# A nanobody against a response regulator, variant by variant

The site on this response regulator posed a mixed chemical problem: exposed hydrophobic side chains lay among acidic ones, across a helix and neighboring loops. A binder had to cover the greasy surface without burying charges that lacked partners.

Target sequence: MTQSRLKKIMIADDDPGIVDAIEMLLEFEGYAVTSTVDGSTVLDLQKDLPDLLLLDIWMSGEDGRDICRKLKEDEEKKHIPVIMISASKDVKDSAFSAGADDFLAKPFEISDLLAKIEALTK

Starting nanobody: QWQLVESGGGLVQAGGSLRLSCTASGFSISDYIMGWYRQTAGNEREWVAFIMNDGRIKYADSVKGRFTISRDNAKNTVYLQMNSLKPEDTAVYYCATIDPGYVMVLSWGQGTPVTVSS

Predicted structure:
Amino acid sequence: MTQSRLKKIMIADDDPGIVDAIEMLLEFEGYAVTSTVDGSTVLDLQKDLPDLLLLDIWMSGEDGRDICRKLKEDEEKKHIPVIMISASKDVKDSAFSAGADDFLAKPFEISDLLAKIEALTK
Amino acid sequence: QWQLVESGGGLVQAGGSLRLSCTASGFSISDYIMGWYRQTAGNEREWVAFIMNDGRIKYADSVKGRFTISRDNAKNTVYLQMNSLKPEDTAVYYCATIDPGYVMVLSWGQGTPVTVSS
Repeated sequence: MTQSRLKKIMIADDDPGIVDAIEMLLEFEGYAVTSTVDGSTVLDLQKDLPDLLLLDIWMSGEDGRDICRKLKEDEEKKHIPVIMISASKDVKDSAFSAGADDFLAKPFEISDLLAKIEALTK
Repeated sequence: QWQLVESGGGLVQAGGSLRLSCTASGFSISDYIMGWYRQTAGNEREWVAFIMNDGRIKYADSVKGRFTISRDNAKNTVYLQMNSLKPEDTAVYYCATIDPGYVMVLSWGQGTPVTVSS
């Protein structure tokens, strides 16, 4: 079994067309990537936890801020860095109040995402 | 005006091959990620293949080993060679231009229909 020395990134976003492009670009930069369209899936993880979570605030009737809050209350998962993603800059402060470690407004440059991932996963 | 025009679709028997072309005008494809997507009767447009401006390529698992994406920057054209076609490959195929910095689709083609008969 290859235990990856690669940092593992999980993407929770319900736009699968663009998520596939982000996944490709992160994999080319040397990350292992998984994705889900259901943000509550991250709360149910018991093994193979990611090194960082990209969490869209608005997913199919779920609020990513509530998911982040619950993640940060879980003793086994609260260490996972969370970058919250939103189409609205207006929710930046509430994302940080929910426990997010960083925030990106859509549209964002992939280079900004890469810099934030590197900073949070050193 | 940025335009993408697909061609090469049609009716083919299972196991056959088709080569799709997508010619761009109004911009140079050399700066962008070029991609193929397809849309089946279920209405969801799904990703098929990407080719980066630096030539790196990624395929959807469902087409790996059967489809080949390529680009010819001098002709401003991207291709999709589709081999060993299956009925589940039946779809309208769309070419797309993707901004590598923002990872967003900048333009779509009109689509070229492909039907694979059993």

Every structure and outcome described here was computed rather than measured. Numbering is sequential along each chain, not by an antibody scheme, and residues belong to the binder unless called the target's.

In the starting model, I33 in CDR1, framework W47, and CDR2 residues F50, M52, R56 and K58 faced the target helix from D20 to F28. In CDR3, G101 and Y102 met target P107 through I110, while V103 lay between the two regions.

## Variant 1

M52->V, G101->I and Y102->W improved the modelled interface, and this variant became the running best. The shorter V52 kept target M24 and F28 but lost L25. I101 preserved glycine's backbone hydrogen bond to target I110 and added packing against E109. W102 still covered target P107, F108 and E109, without tyrosine's hydrogen bond to E109. The added packing may have outweighed the losses, but no substitution was tested alone.

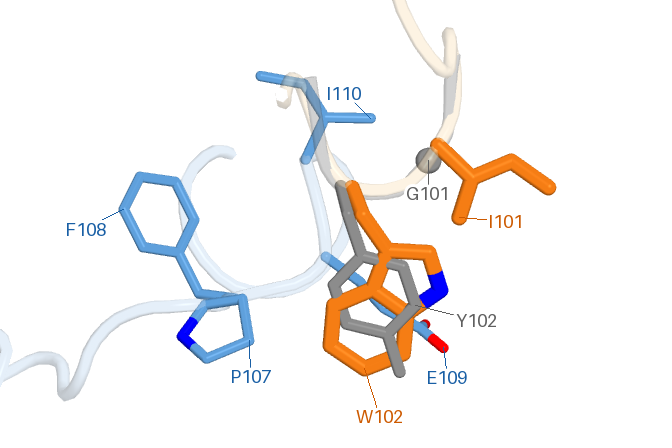
Y102->W and G101->I beside target P107 through I110, with old side chains gray, new ones orange and target residues blue. These views use one predicted model apiece and draw its polar contacts as dashes; a bond that most other predictions lack is treated as absent in the text.

## Variant 2

R56->I with I101->R was strongly disfavored by the calculation. R56 had rested against target F28, and I101 against target E109. Arginine might seem suited to that glutamate, but the variant had no reliable placement on the target, so its new contacts could not be read.

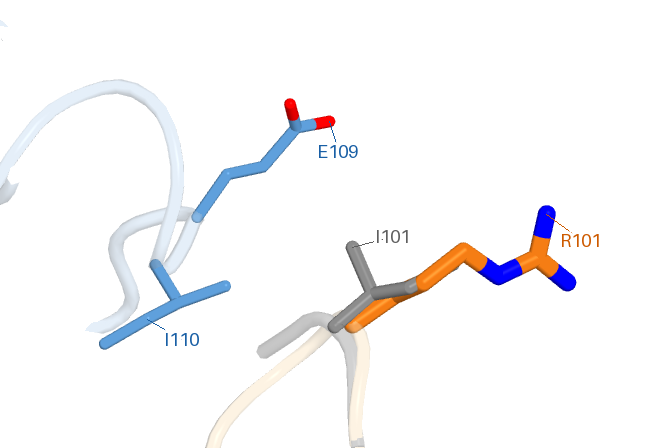
I101->R near target E109 and I110, laid onto the earlier design's pose.

## Variant 3

With I33->F, I101->V and W102->F, the modelled interface deteriorated sharply, leaving no dependable pose. I33 had contacted target M24 and L25, where a phenyl ring may have been too bulky. Smaller side chains at 101 and 102 could also have thinned the packing around target E109.

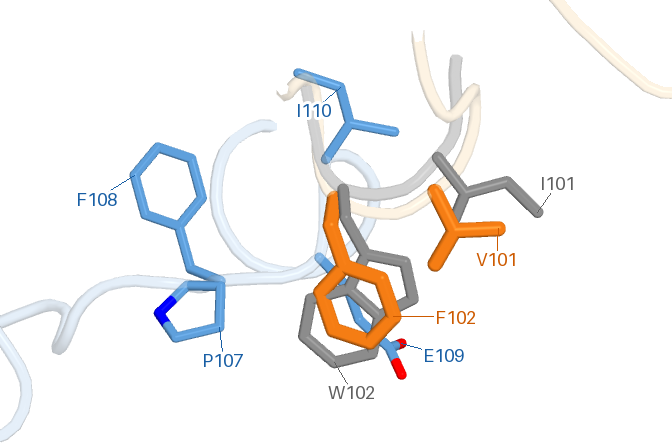
W102->F and I101->V beside target P107 through I110.

## Variant 4

W102->Y with V105->I was favored by the calculation, and both were carried into the running best. Tyrosine regained the hydrogen bond to target E109 while keeping the ring's packing. In CDR3, I105 brushed target G17 as well as I18, which valine had already grazed. Pairing a hydroxyl with a carboxylate plausibly helped, though the larger I105 may have contributed.

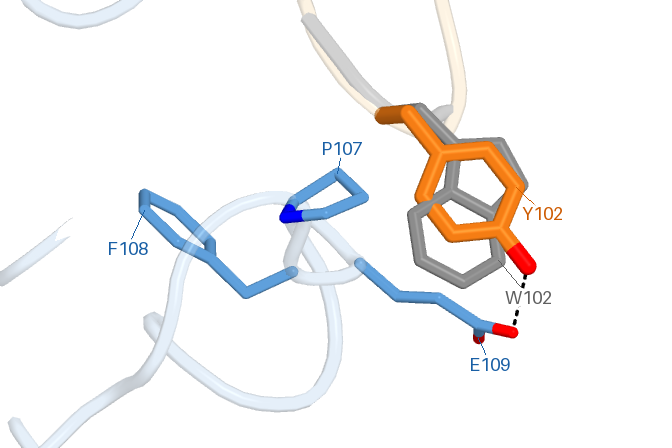
W102->Y beside target P107, F108 and E109.

## Variant 5

K58->R and I101->R made the modelled interface deteriorate. R58 retained lysine's salt bridges to target E23 and E27 and its contact with M24. R101 still lay against target E109 and kept the backbone bond to I110. These unchanged contacts did not explain the decline.

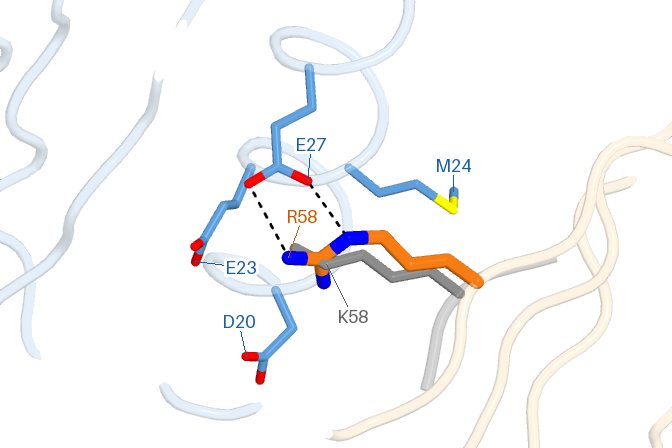
K58->R among target D20, E23, M24 and E27.

## Variant 6

I33->V, R56->F and I105->L were heavily disfavored, and the calculation could not place the binder with confidence. Shortening I33 may have loosened its fit against target M24 and L25. Phenylalanine at 56 could in principle stack with target F28, but it removed a positive charge near an acidic helix.

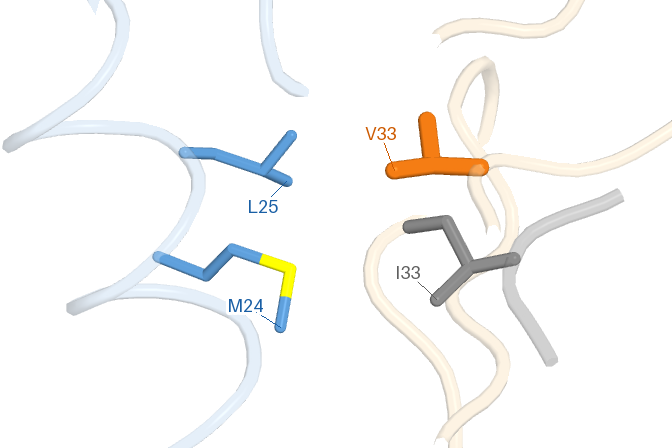
I33->V beside target M24 and L25.

## Variant 7

After K58->Y and I101->H, the modelled interface deteriorated greatly, and the pose became uncertain. Tyrosine could not replace lysine's salt bridges to target E23 and E27, a likely cost. Histidine also put a polar ring where isoleucine had met target E109.

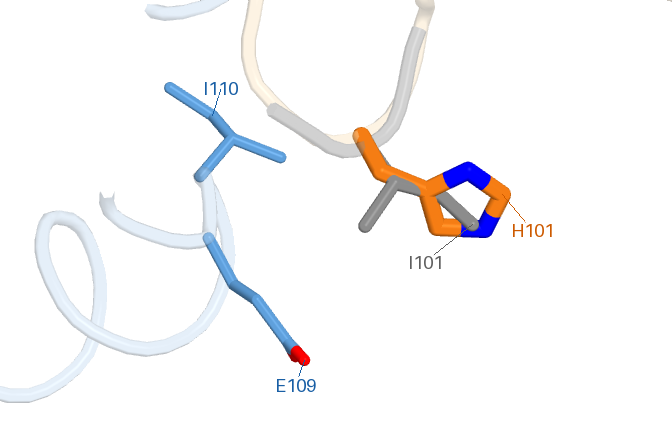
I101->H near target E109 and I110, overlaid on the earlier pose.

## Variant 8

R56->S together with I105->L was strongly disfavored by the calculation, with no trustworthy complex. Serine was probably too short to reach target F28. I105 had only grazed target G17 and I18, making position 56 the likelier cause, although leucine's different branching might have disturbed CDR3.

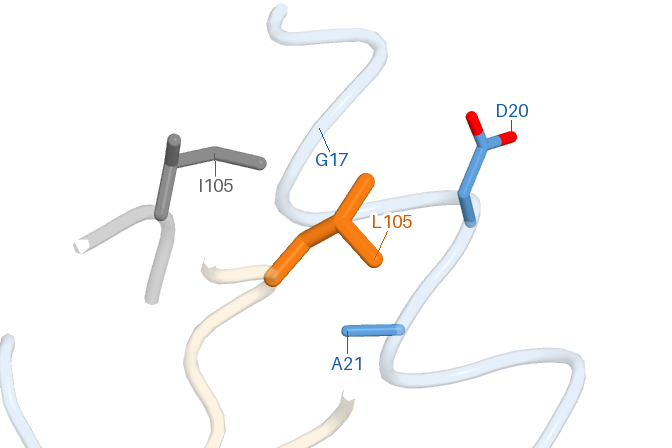
I105->L near target G17, D20 and A21.

## Variant 9

I57->P, K58->I and Y102->V caused a severe deterioration of the modelled interface. No secure pose emerged. The substitutions removed both the charge paired with target E23 and E27 and the ring covering target P107 through E109. I57 had made little contact with target F28, but proline could have distorted the CDR2 backbone.

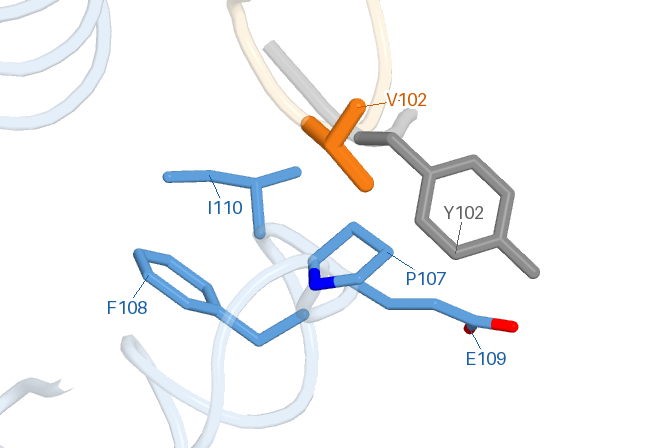
Y102->V near target P107 through I110, laid onto the earlier pose.

## Variant 10

K58->Y with P100->A was disfavored by a wide margin, and the binder's predicted position was unclear. Losing the salt bridges to target E23 and E27 was again a plausible cause. P100 had only skimmed target L25 and I110, yet its rigid ring may have helped shape CDR3.

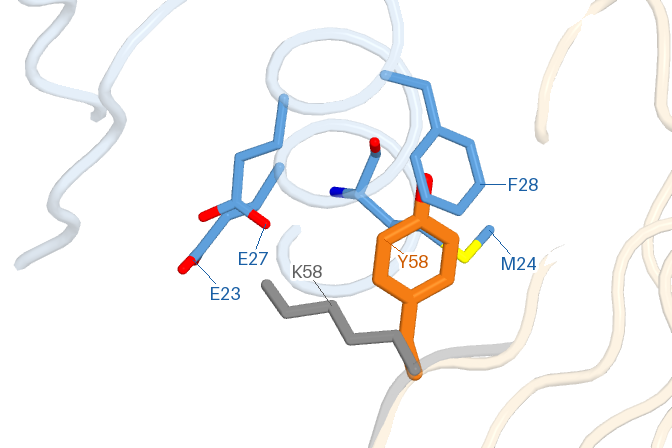
K58->Y near target E23, M24, E27 and F28, overlaid on the earlier pose.

## Variant 11

With F50->Q, K58->V and V103->W, the modelled interface deteriorated steeply, and no credible arrangement remained. F50 had covered target D20, A21 and M24, a role that polar glutamine probably filled poorly. V103 had nestled among target A21, I22, L25 and I110, where tryptophan likely lacked room. The charge at 58 was lost too.

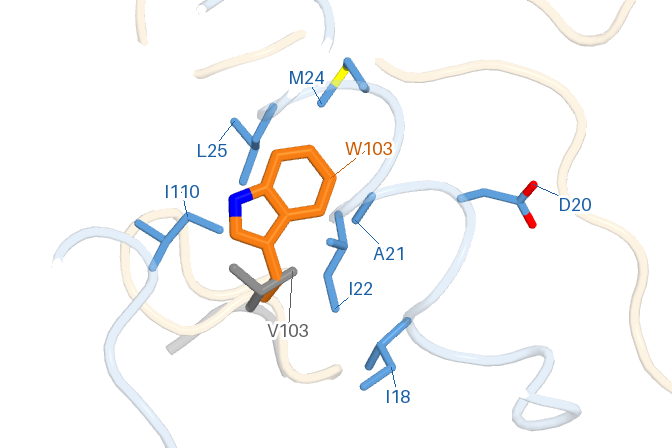
V103->W among target A21, I22, L25, I110 and their neighbors, laid onto the earlier pose.

## Variant 12

R56->L, K58->H and M104->I were strongly disfavored by the calculation, which left the pose unresolved. Leucine and a mostly neutral histidine stripped positive charge from the segment facing target E23, E27 and F28. That probably mattered more than altering M104's light contact with target I18 and P107.

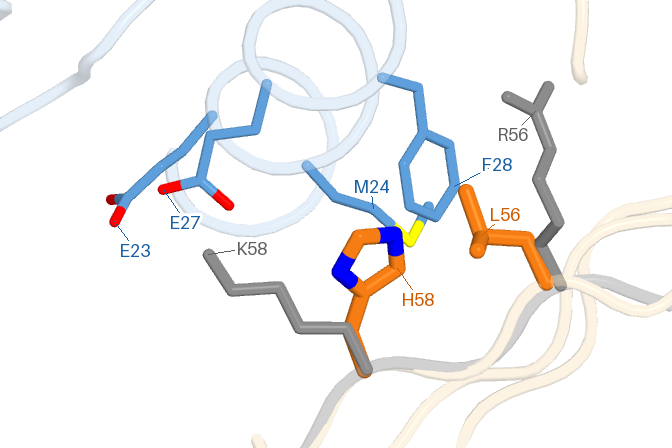
K58->H and R56->L near target E23, M24, E27 and F28, overlaid on the earlier pose.

## Variant 13

D54->E, R56->M and V103->L made the modelled interface deteriorate badly, without a reliable pose. D54 in CDR2 had lacked a consistent target partner. Methionine offered target F28 a long chain but no flat, charged tip, and leucine may have crowded valine's space between target A21, I22, L25 and I110.

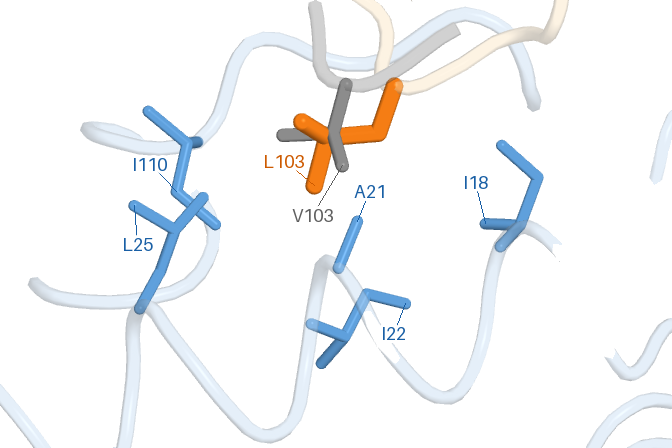
V103->L among target I18, A21, I22, L25 and I110.

## Variant 14

R56->L paired with I101->R was heavily disfavored, and the predicted placement was doubtful. In variant 5, R101 had been compatible with a defined pose against target E109 and I110. The comparison suggested that replacing R56 beside target F28 was the more damaging change.

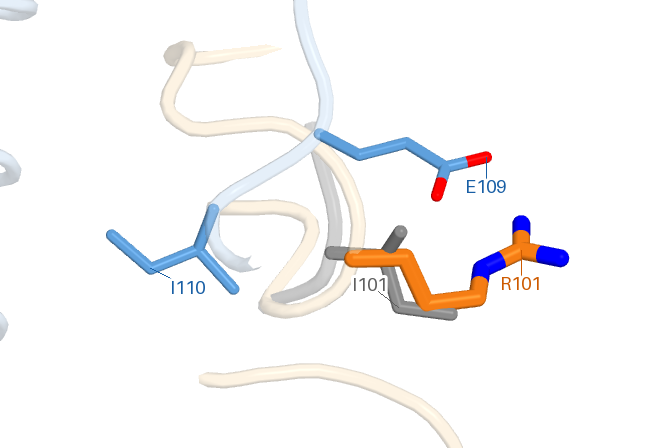
I101->R beside target E109 and I110.

## Variant 15

With V52->L, K58->R and Y102->W, the modelled interface deteriorated greatly, although a pose persisted. L52 kept target M24 and F28. R58 held the salt bridge to target E27 but lost E23, and W102 gave up the hydrogen bond to target E109. With packing partners unchanged, these polar losses offered a plausible explanation.

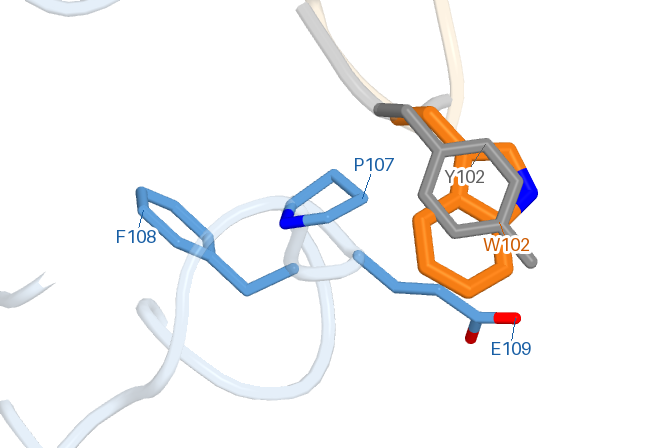
Y102->W beside target P107, F108 and E109.

## Variant 16

R56->V, I57->M and Y102->W were sharply disfavored by the calculation, and no convincing complex formed. Both CDR2 substitutions altered residues next to target F28, which R56 had contacted more substantially. Removing the hydroxyl that bonded to target E109 may have compounded the loss.

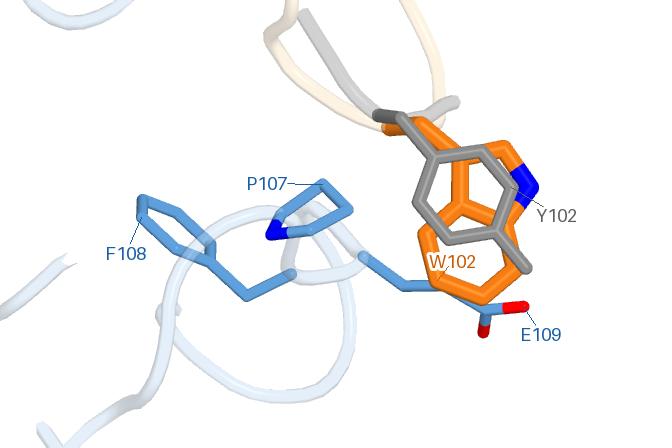
Y102->W with target P107 through E109.

## Variant 17

R56->G and I101->S produced a large deterioration of the modelled interface, leaving the pose uncertain. Glycine had no side chain to offer target F28 and may have loosened CDR2. Serine could in principle keep the backbone bond to target I110, but offered less surface to E109.

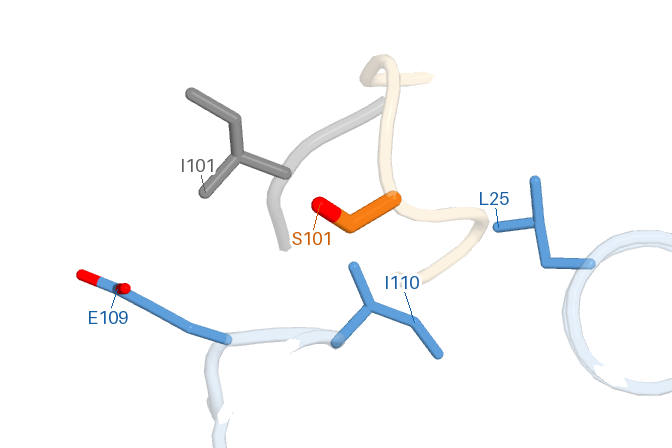
I101->S near target L25, E109 and I110, laid onto the earlier pose.

## What the target asks of a binder

Variant 4 was the overall best, strongly favored over the start by the calculation. Its net substitutions were M52->V, G101->I and V105->I. Its interface, predicted with moderate confidence, also included a hydrogen bond from framework Y37 to the backbone of target G17.

Final sequence: QWQLVESGGGLVQAGGSLRLSCTASGFSISDYIMGWYRQTAGNEREWVAFIVNDGRIKYADSVKGRFTISRDNAKNTVYLQMNSLKPEDTAVYYCATIDPIYVMILSWGQGTPVTVSS

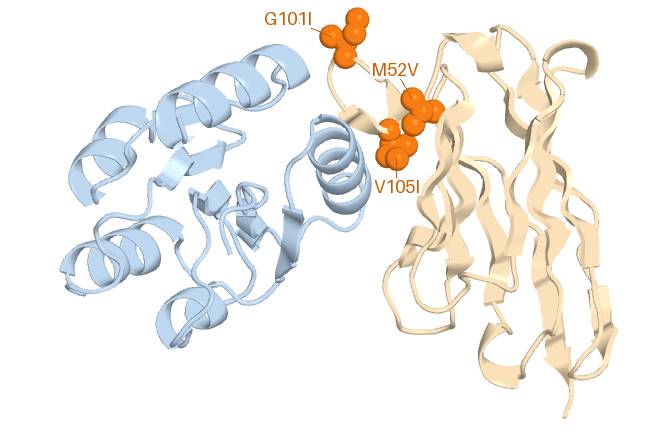
The final complex, with the target pale blue, the binder pale orange and side chains differing from the start as orange spheres.

The predictions favored a hydrophobic cover for the target helix, formed by I33, W47, F50 and V52, with compact V103 between target L25 and I110. Along target P107 through I110, they favored isoleucine at 101 for packing beside a backbone hydrogen bond, and tyrosine at 102 for its ring and hydroxyl. In CDR2, they favored lysine at 58 between target E23 and E27, and arginine at 56 against target F28.

Because substitutions always came in groups, these preferences remain inferences. The predictions argued against enlarging V103, resizing I33 or exchanging K58 even for arginine. Most consistently, they argued against removing either positive charge: every variant that did so at 56 or 58 lost its reliable pose.